The target is a bacterial acylphosphatase, a small enzyme that hydrolyzes acyl phosphates. The site considered here is formed mainly by two helices and their adjoining loops, and mixes nonpolar side chains with polar and charged ones. The binder is a nanobody, numbered sequentially along its chain rather than by an antibody convention.

Target sequence: MSRIMARVSGIVQGVGFRYFVIRKATAYGLRGYVRNCFDGDVEVEAEGDKLMLEQLIEDLGRGPICAKVKNVETEWFDDEKGYRTFTLET

Starting nanobody: QVQLVESGGGLVQAGGSLRLSCAASGSISNVDAWGWYRQAPGKQRELVAAIIDSRKPLYADSVKGRFTLSRDNAKNTVYLQMNSLKPEDTAVYYCNVRIGGSYWGQGTQVTVSS

Folding the sequences together gives this model.
């Protein structure tokens, strides 16, 4: 069981990025949240199977068709916060 | 609405091979992930191998190079070829498919004796 915190920069707000993340994370059985940051970044916290988390990170680097991802900064944790679902935060 | 039938488990000597099968009933499309988990006594269930978005297989580090996951779309079946089996591979192996939701098989026992 693993957890990540990811910070996605670039042209990533207003391009359907959060819905893209929710769809992928839910499909992979991951739990956590996605939200827009004040500075224009997107923040993702996810927990679940390590292999599924690795796939999610790869997806974050691509993003939806209208996004232009500059960077995905990822931090890994061995603990979990105990999310039950994957949600959109504001 | 999706039912999974696992087969191919059993008792095998260390160094041996087994092939697990997981057949899906009904029409399945747009599979997000399809693969195998295992649970050893007293341990949490762990992902062993999965095909994601019908593209590349992913493998746990402990099985890389020994296990091969494949999919036969005509038969709606995934196979886990397990070679060079070790006693630590002993577990109940569960098939899982994610397609709008999560569906599990009943599990098949794999026992590897030393």

All structures and outcomes here are model predictions, and experiments might show otherwise. Each design introduces substitutions into the template, the best nanobody so far, and is compared with it. The template stays the same unless a replacement is stated.

## Design 1: I52S

Binder I52, in CDR2, packs against target Y28 and M52. Substituting serine is predicted to destabilize the complex. No reliable pose emerges, probably because a small hydroxyl side chain cannot cover these two largely nonpolar residues.

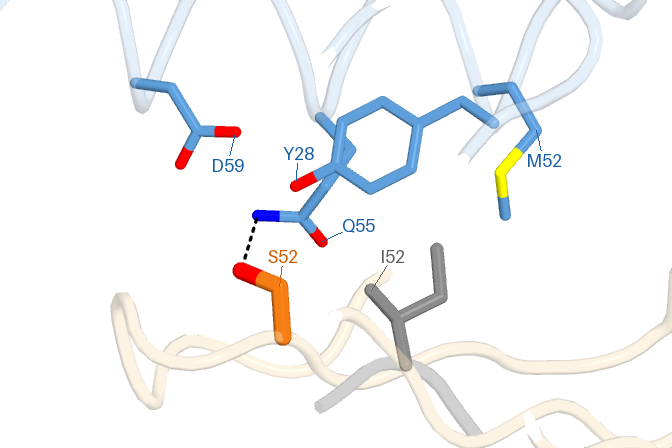
I52S beside target Y28, M52 and Q55, with the old side chain in gray, the new one in orange and target residues in blue. Here and below, any dashes link polar atoms that lie close in one sampled model; a bond that most other predictions lack is treated as absent in the text.

## Design 2: R98L

In CDR3, binder R98 hydrogen-bonds to the backbone of target T26 and A27 and lies against Y28 and G29. The predicted consequence of R98L is weakened binding, with the nanobody's position left uncertain. Leucine lacks both the reach and the positive tip that plausibly suit the end of this helix, where backbone carbonyls are exposed.

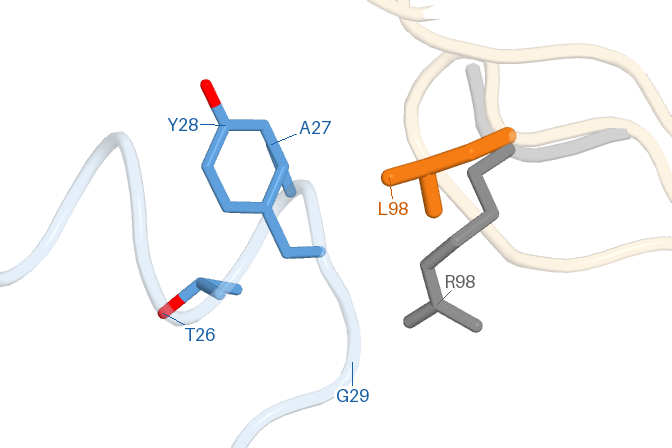
R98L overlaid on the template's pose, near target T26 to G29.

## Design 3: D32M and R98L

R98L is now paired with methionine in place of CDR1 residue D32, which rests on target A27. In the modelled complex, this variant binds less favorably than the template and finds no settled orientation. Methionine does not rescue R98L, though its own effect cannot be separated.

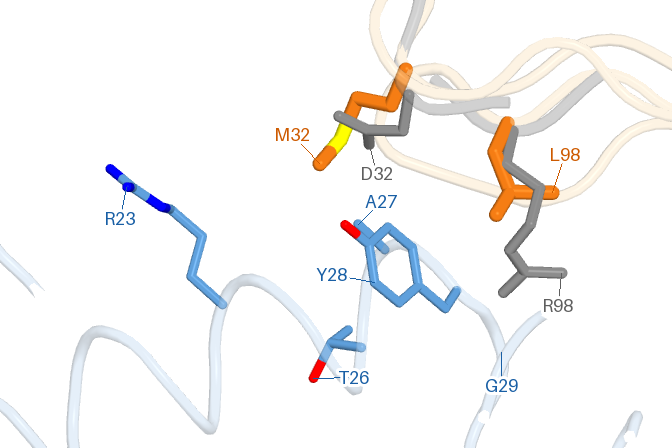
D32M and R98L overlaid on the template's pose, near target R23 and T26 to G29.

## Design 4: A50W and R98L

Binder A50, in CDR2, only grazes target M52. Enlarging it to tryptophan alongside R98L is predicted to make the complex less stable. The pose is again unresolved. The indole may be too large, but losing the arginine could account for the result by itself.

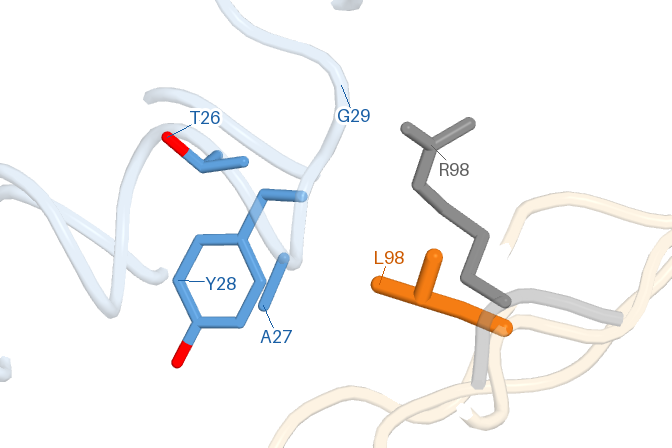
R98L from this pair, overlaid on the template's pose near target T26 to G29.

## Design 5: A33F and L58W

Binder A33, in CDR1, has no persistent target contact, while L58, in CDR2, packs on target L51 and Q55. Making both aromatic weakens predicted binding and leaves no dependable pose. Crowding is a reasonable inference, although either ring could be responsible.

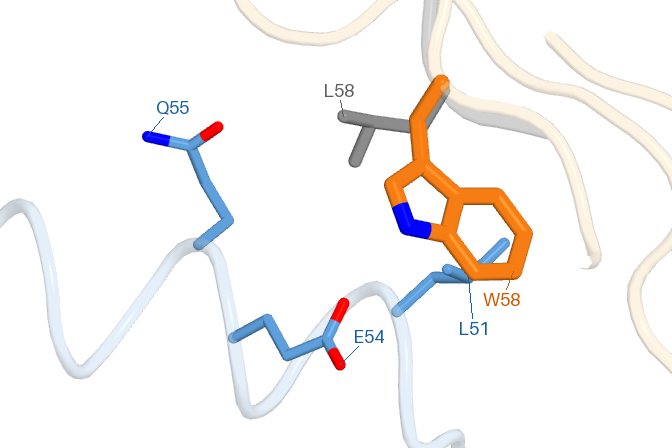
L58W overlaid on the template's pose, near target L51, E54 and Q55.

## Design 6: I52N

Asparagine replaces the binder isoleucine that covers target Y28 and M52. The variant is computed to bind less favorably than the template, and cannot be placed with confidence. Since asparagine is close to isoleucine in size, the result suggests that nonpolar character matters here.

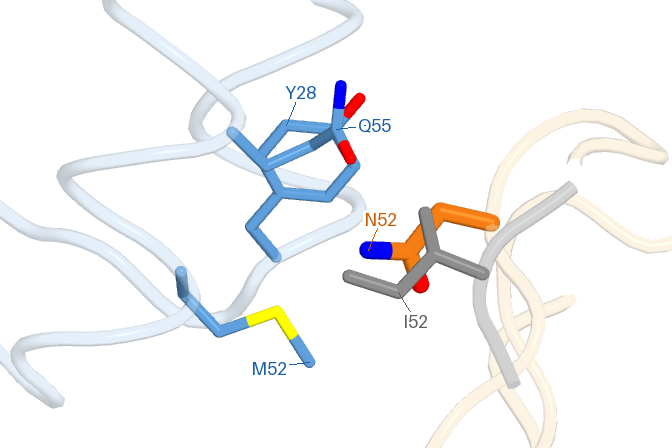
I52N near target Y28, M52 and Q55.

## Design 7: D53S

Binder D53, in CDR2, forms a salt bridge with target K24. D53S is predicted to stabilize the complex and becomes the template. Serine makes no lasting target contact, so the contacts do not explain the gain. An exposed salt bridge may repay little of the cost of desolvating its charges.

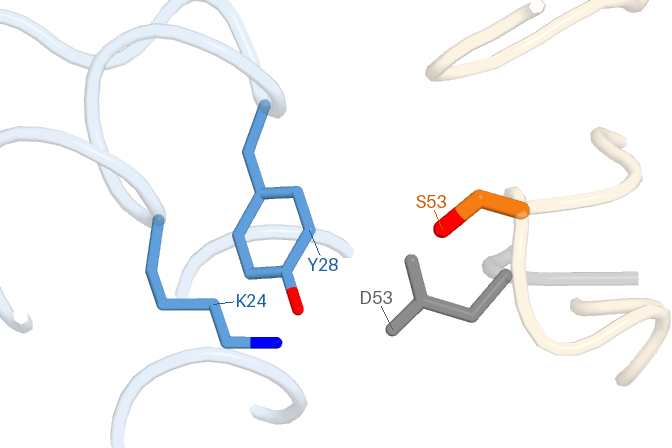
D53S near target K24 and Y28.

## Design 8: I52Q and R98G

In this template, binder I52 touches target Y28, M52 and Q55, and R98 packs only on G29. Replacing them with glutamine and glycine greatly weakens predicted binding. No credible pose remains. One substitution makes a nonpolar contact polar and the other removes a side chain, so both may contribute.

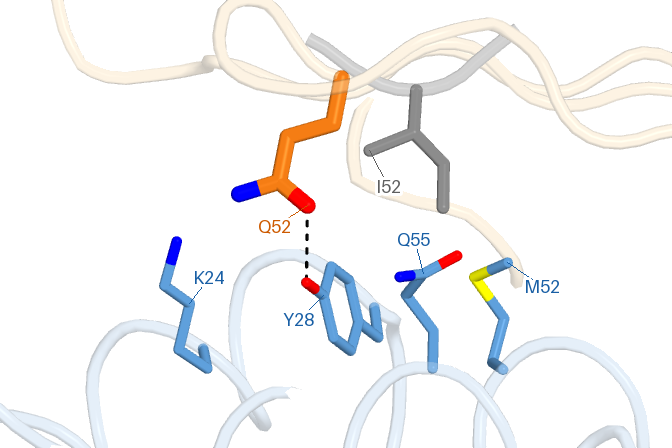
I52Q from this pair, near target K24, Y28, M52 and Q55.

## Design 9: I52V

Valine shortens binder I52, which contacts target Y28, M52 and Q55, by one carbon. In the model, the variant binds about as favorably as the template and is not carried forward. Valine loses Q55 but keeps Y28 and M52, apparently the more important partners.

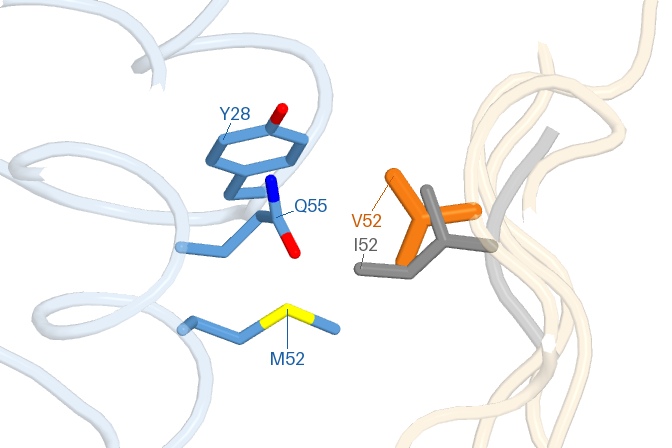
I52V near target Y28, M52 and Q55.

## Design 10: A50Y and I52W

Binder A50 and I52 both face target M52, the alanine only marginally. Substituting tyrosine and tryptophan is predicted to destabilize the complex severely. The nanobody has no well-defined placement, perhaps because two large rings cannot fit where compact side chains sat.

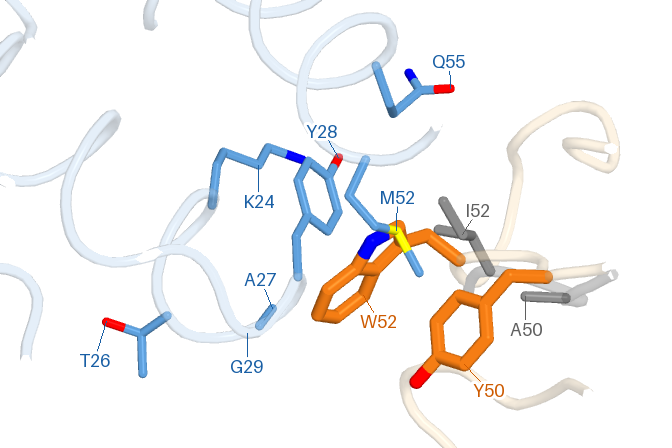
A50Y and I52W overlaid on the template's pose, near target K24, Y28, M52 and Q55.

## Design 11: I52L and R98K

Leucine replaces binder I52 against target Y28, M52 and Q55, and lysine replaces R98 against G29. The predicted consequence is greatly strengthened binding, and the pair enters the template.

L52 keeps all three partners, K98 packs on target Y28 as well as G29, and binder K56 gains a hydrogen bond to target Q55. Both substitutions preserve chemistry while altering shape, which may let the surfaces fit more closely. Neither can be credited alone.

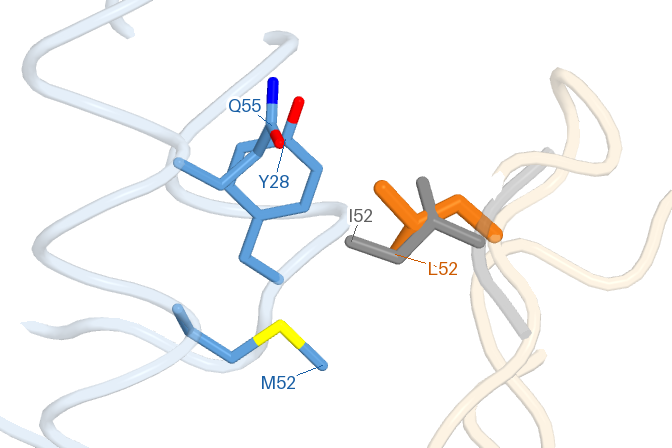
I52L from this pair, near target Y28, M52 and Q55.

## Design 12: L58D and K98F

Binder L58 now lightly touches target L51, M52 and Q55, while K98 lies on Y28 and G29. With aspartate and phenylalanine in their places, the modelled variant binds far less favorably than the template. Its pose is indeterminate. A carboxylate beside nonpolar residues and the loss of the lysine's charge are both plausible causes.

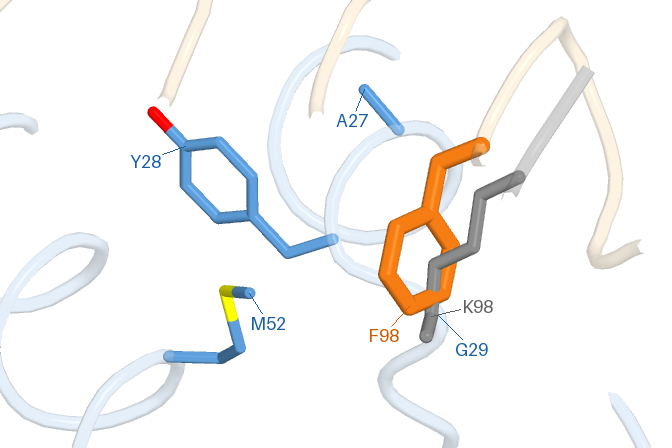
K98F from this pair, near target A27, Y28, G29 and M52.

## Design 13: D32H and L58K

Histidine replaces binder D32 at target A27, and lysine replaces L58 at the edge of target L51, M52 and Q55. The pair is predicted to destabilize the complex strongly, and no clear binding mode survives. Acidic target residues lie near the lysine, but any attraction seems insufficient to offset the combined changes.

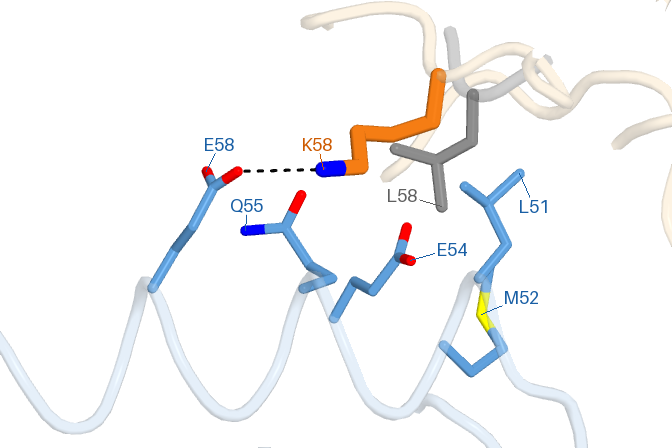
L58K from this pair, near target L51, M52, E54, Q55 and E58.

## Design 14: D32Y

Binder D32, whose contact is target A27, changes alone to tyrosine. Predicted binding is much weaker, without a trustworthy pose. Aspartate's small size or its charge may matter more than its modest contact suggests, consistent with the designs containing methionine or histidine here.

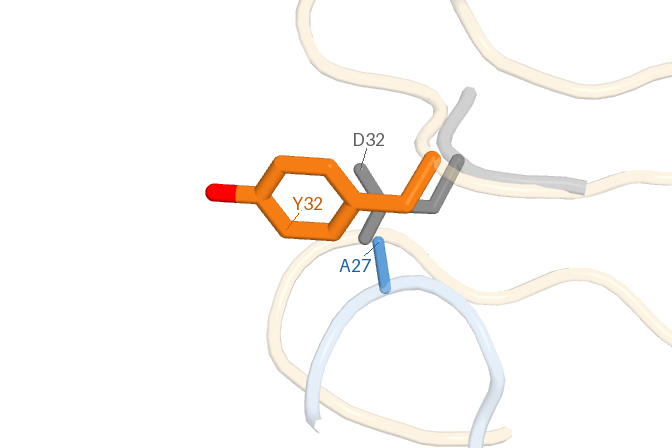
D32Y beside target A27.

## Design 15: A33V and R55G

Binder A33 now brushes target A27 and M52, while R55, in CDR2, has no stable contact. With valine and glycine at these positions, the variant is computed to bind more favorably and becomes the template.

V33 packs on target Y28 and M52, contacts that binder L52 gives up, and G55 remains uninvolved. Valine may fill this space better, but glycine could also help by easing the loop's conformation.

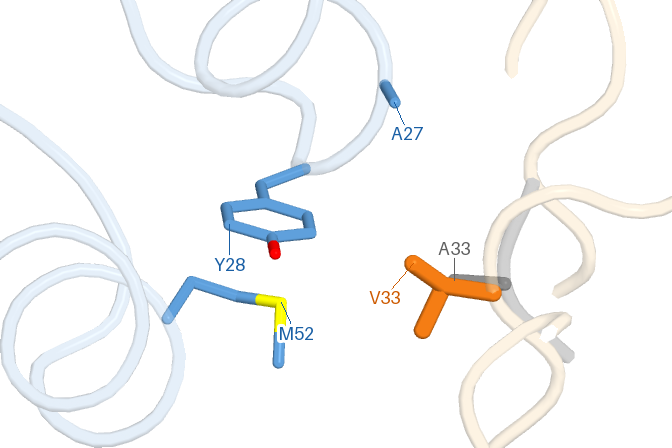
A33V from this pair, near target A27, Y28 and M52.

## Design 16: V33L

Leucine adds one carbon to binder V33, which sits against target Y28 and M52. The substitution is predicted to destabilize the complex sharply.

L33 retains only M52, and binder framework residues Y37 and L47 lose target D49, including the hydrogen bond from Y37. Binder D32 gains a salt bridge to target R23 and K98 reaches A27, without making up the loss. The longer side chain probably shifts the whole nanobody.

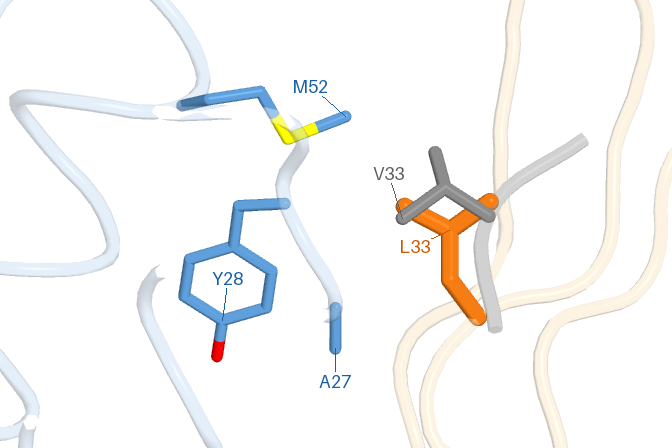
V33L near target A27, Y28 and M52.

## Design 17: K56H and K98H

Binder K56, in CDR2, hydrogen-bonds to target Q55 and forms a salt bridge with E58, while K98 packs on Y28 and G29. Changing both to histidine greatly weakens predicted binding.

H56 only skims target Q55, H98 makes slight contact with A27 and G29, and binder L58 leaves target L51. Shorter and mostly neutral, histidine seems a poor stand-in for lysine, though the two effects are not separated.

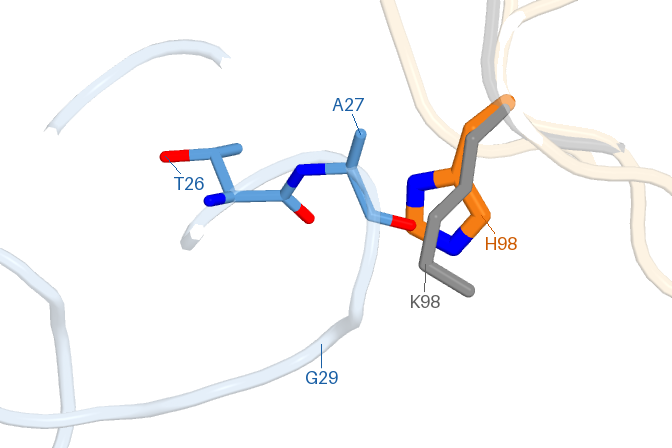
K98H near target T26, A27 and G29, with the template overlaid on the new pose.

## Design 18: S54T

Binder S54, in CDR2, has no sustained contact with the target. The modelled S54T variant binds about as favorably as the template and is not retained. Threonine also stays clear of the target, so its extra methyl probably has little to affect.

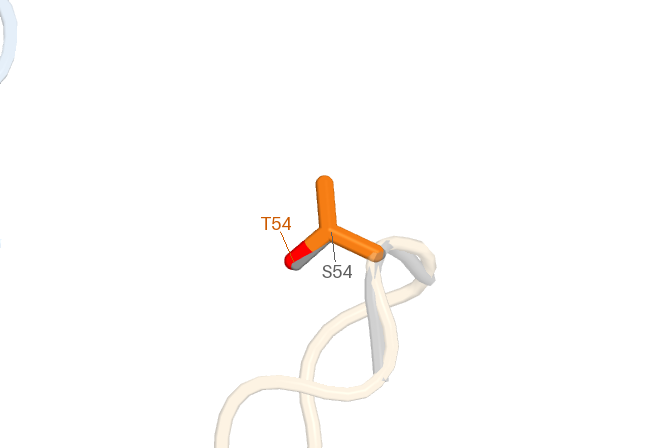
S54T, with no target residue close enough to be drawn.

## Design 19: K98E

Glutamate reverses the charge of binder K98, which lies against target Y28 and G29. This is predicted to destabilize the complex greatly.

E98 packs on target A27 instead. Binder Y37 loses its hydrogen bond to target D49, and L58 loses L51 and Q55, although L47 gains a backbone hydrogen bond with D49. A carboxylate is likely repelled by the carbonyls at the helix end, unsettling the wider interface.

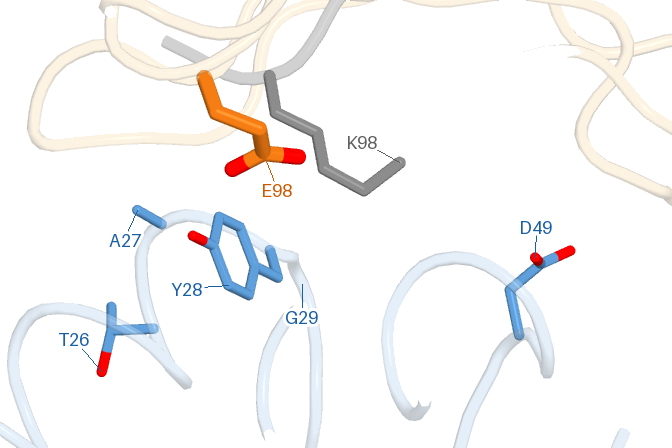
K98E near target T26 to G29 and D49.

## What the target asks of a binder

Design 15 is the best overall, combining A33V, I52L, D53S, R55G and R98K. It has a confidently modelled interface and is predicted to bind far better than the starting nanobody.

Final sequence: QVQLVESGGGLVQAGGSLRLSCAASGSISNVDVWGWYRQAPGKQRELVAAILSSGKPLYADSVKGRFTLSRDNAKNTVYLQMNSLKPEDTAVYYCNVKIGGSYWGQGTQVTVSS

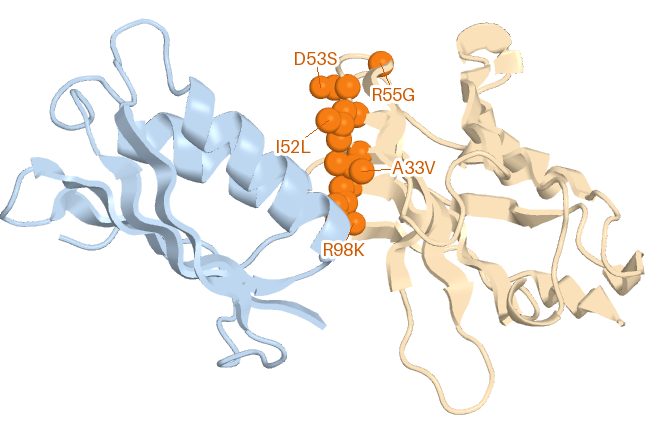
The final complex, with the target in pale blue, the binder in pale orange and side chains that differ from the start as orange spheres.

The predictions favor compact aliphatic side chains around target Y28 and M52. Valine suits binder position 33, where leucine appears too long. Isoleucine, valine and leucine all serve at 52, with leucine finally resting on target Q55, whereas polar residues fare poorly.

On either side, the predictions favor long, positive side chains: binder K98 against target Y28 and G29, and K56 reaching target Q55 and E58. Binder D32 is best kept at target A27, and L58 at L51 and Q55, although the latter changes only in pairs. Framework residues Y37 and L47, never substituted, complete the interface, with Y37 hydrogen-bonding to target D49 and L47 packing on D49, L51 and M52.

The salt bridge from binder position 53 appears dispensable. What the predictions discourage is leucine or a negative charge at 98, polarity at 52, and added bulk, since every design that introduces an aromatic ring into this interface fares worse.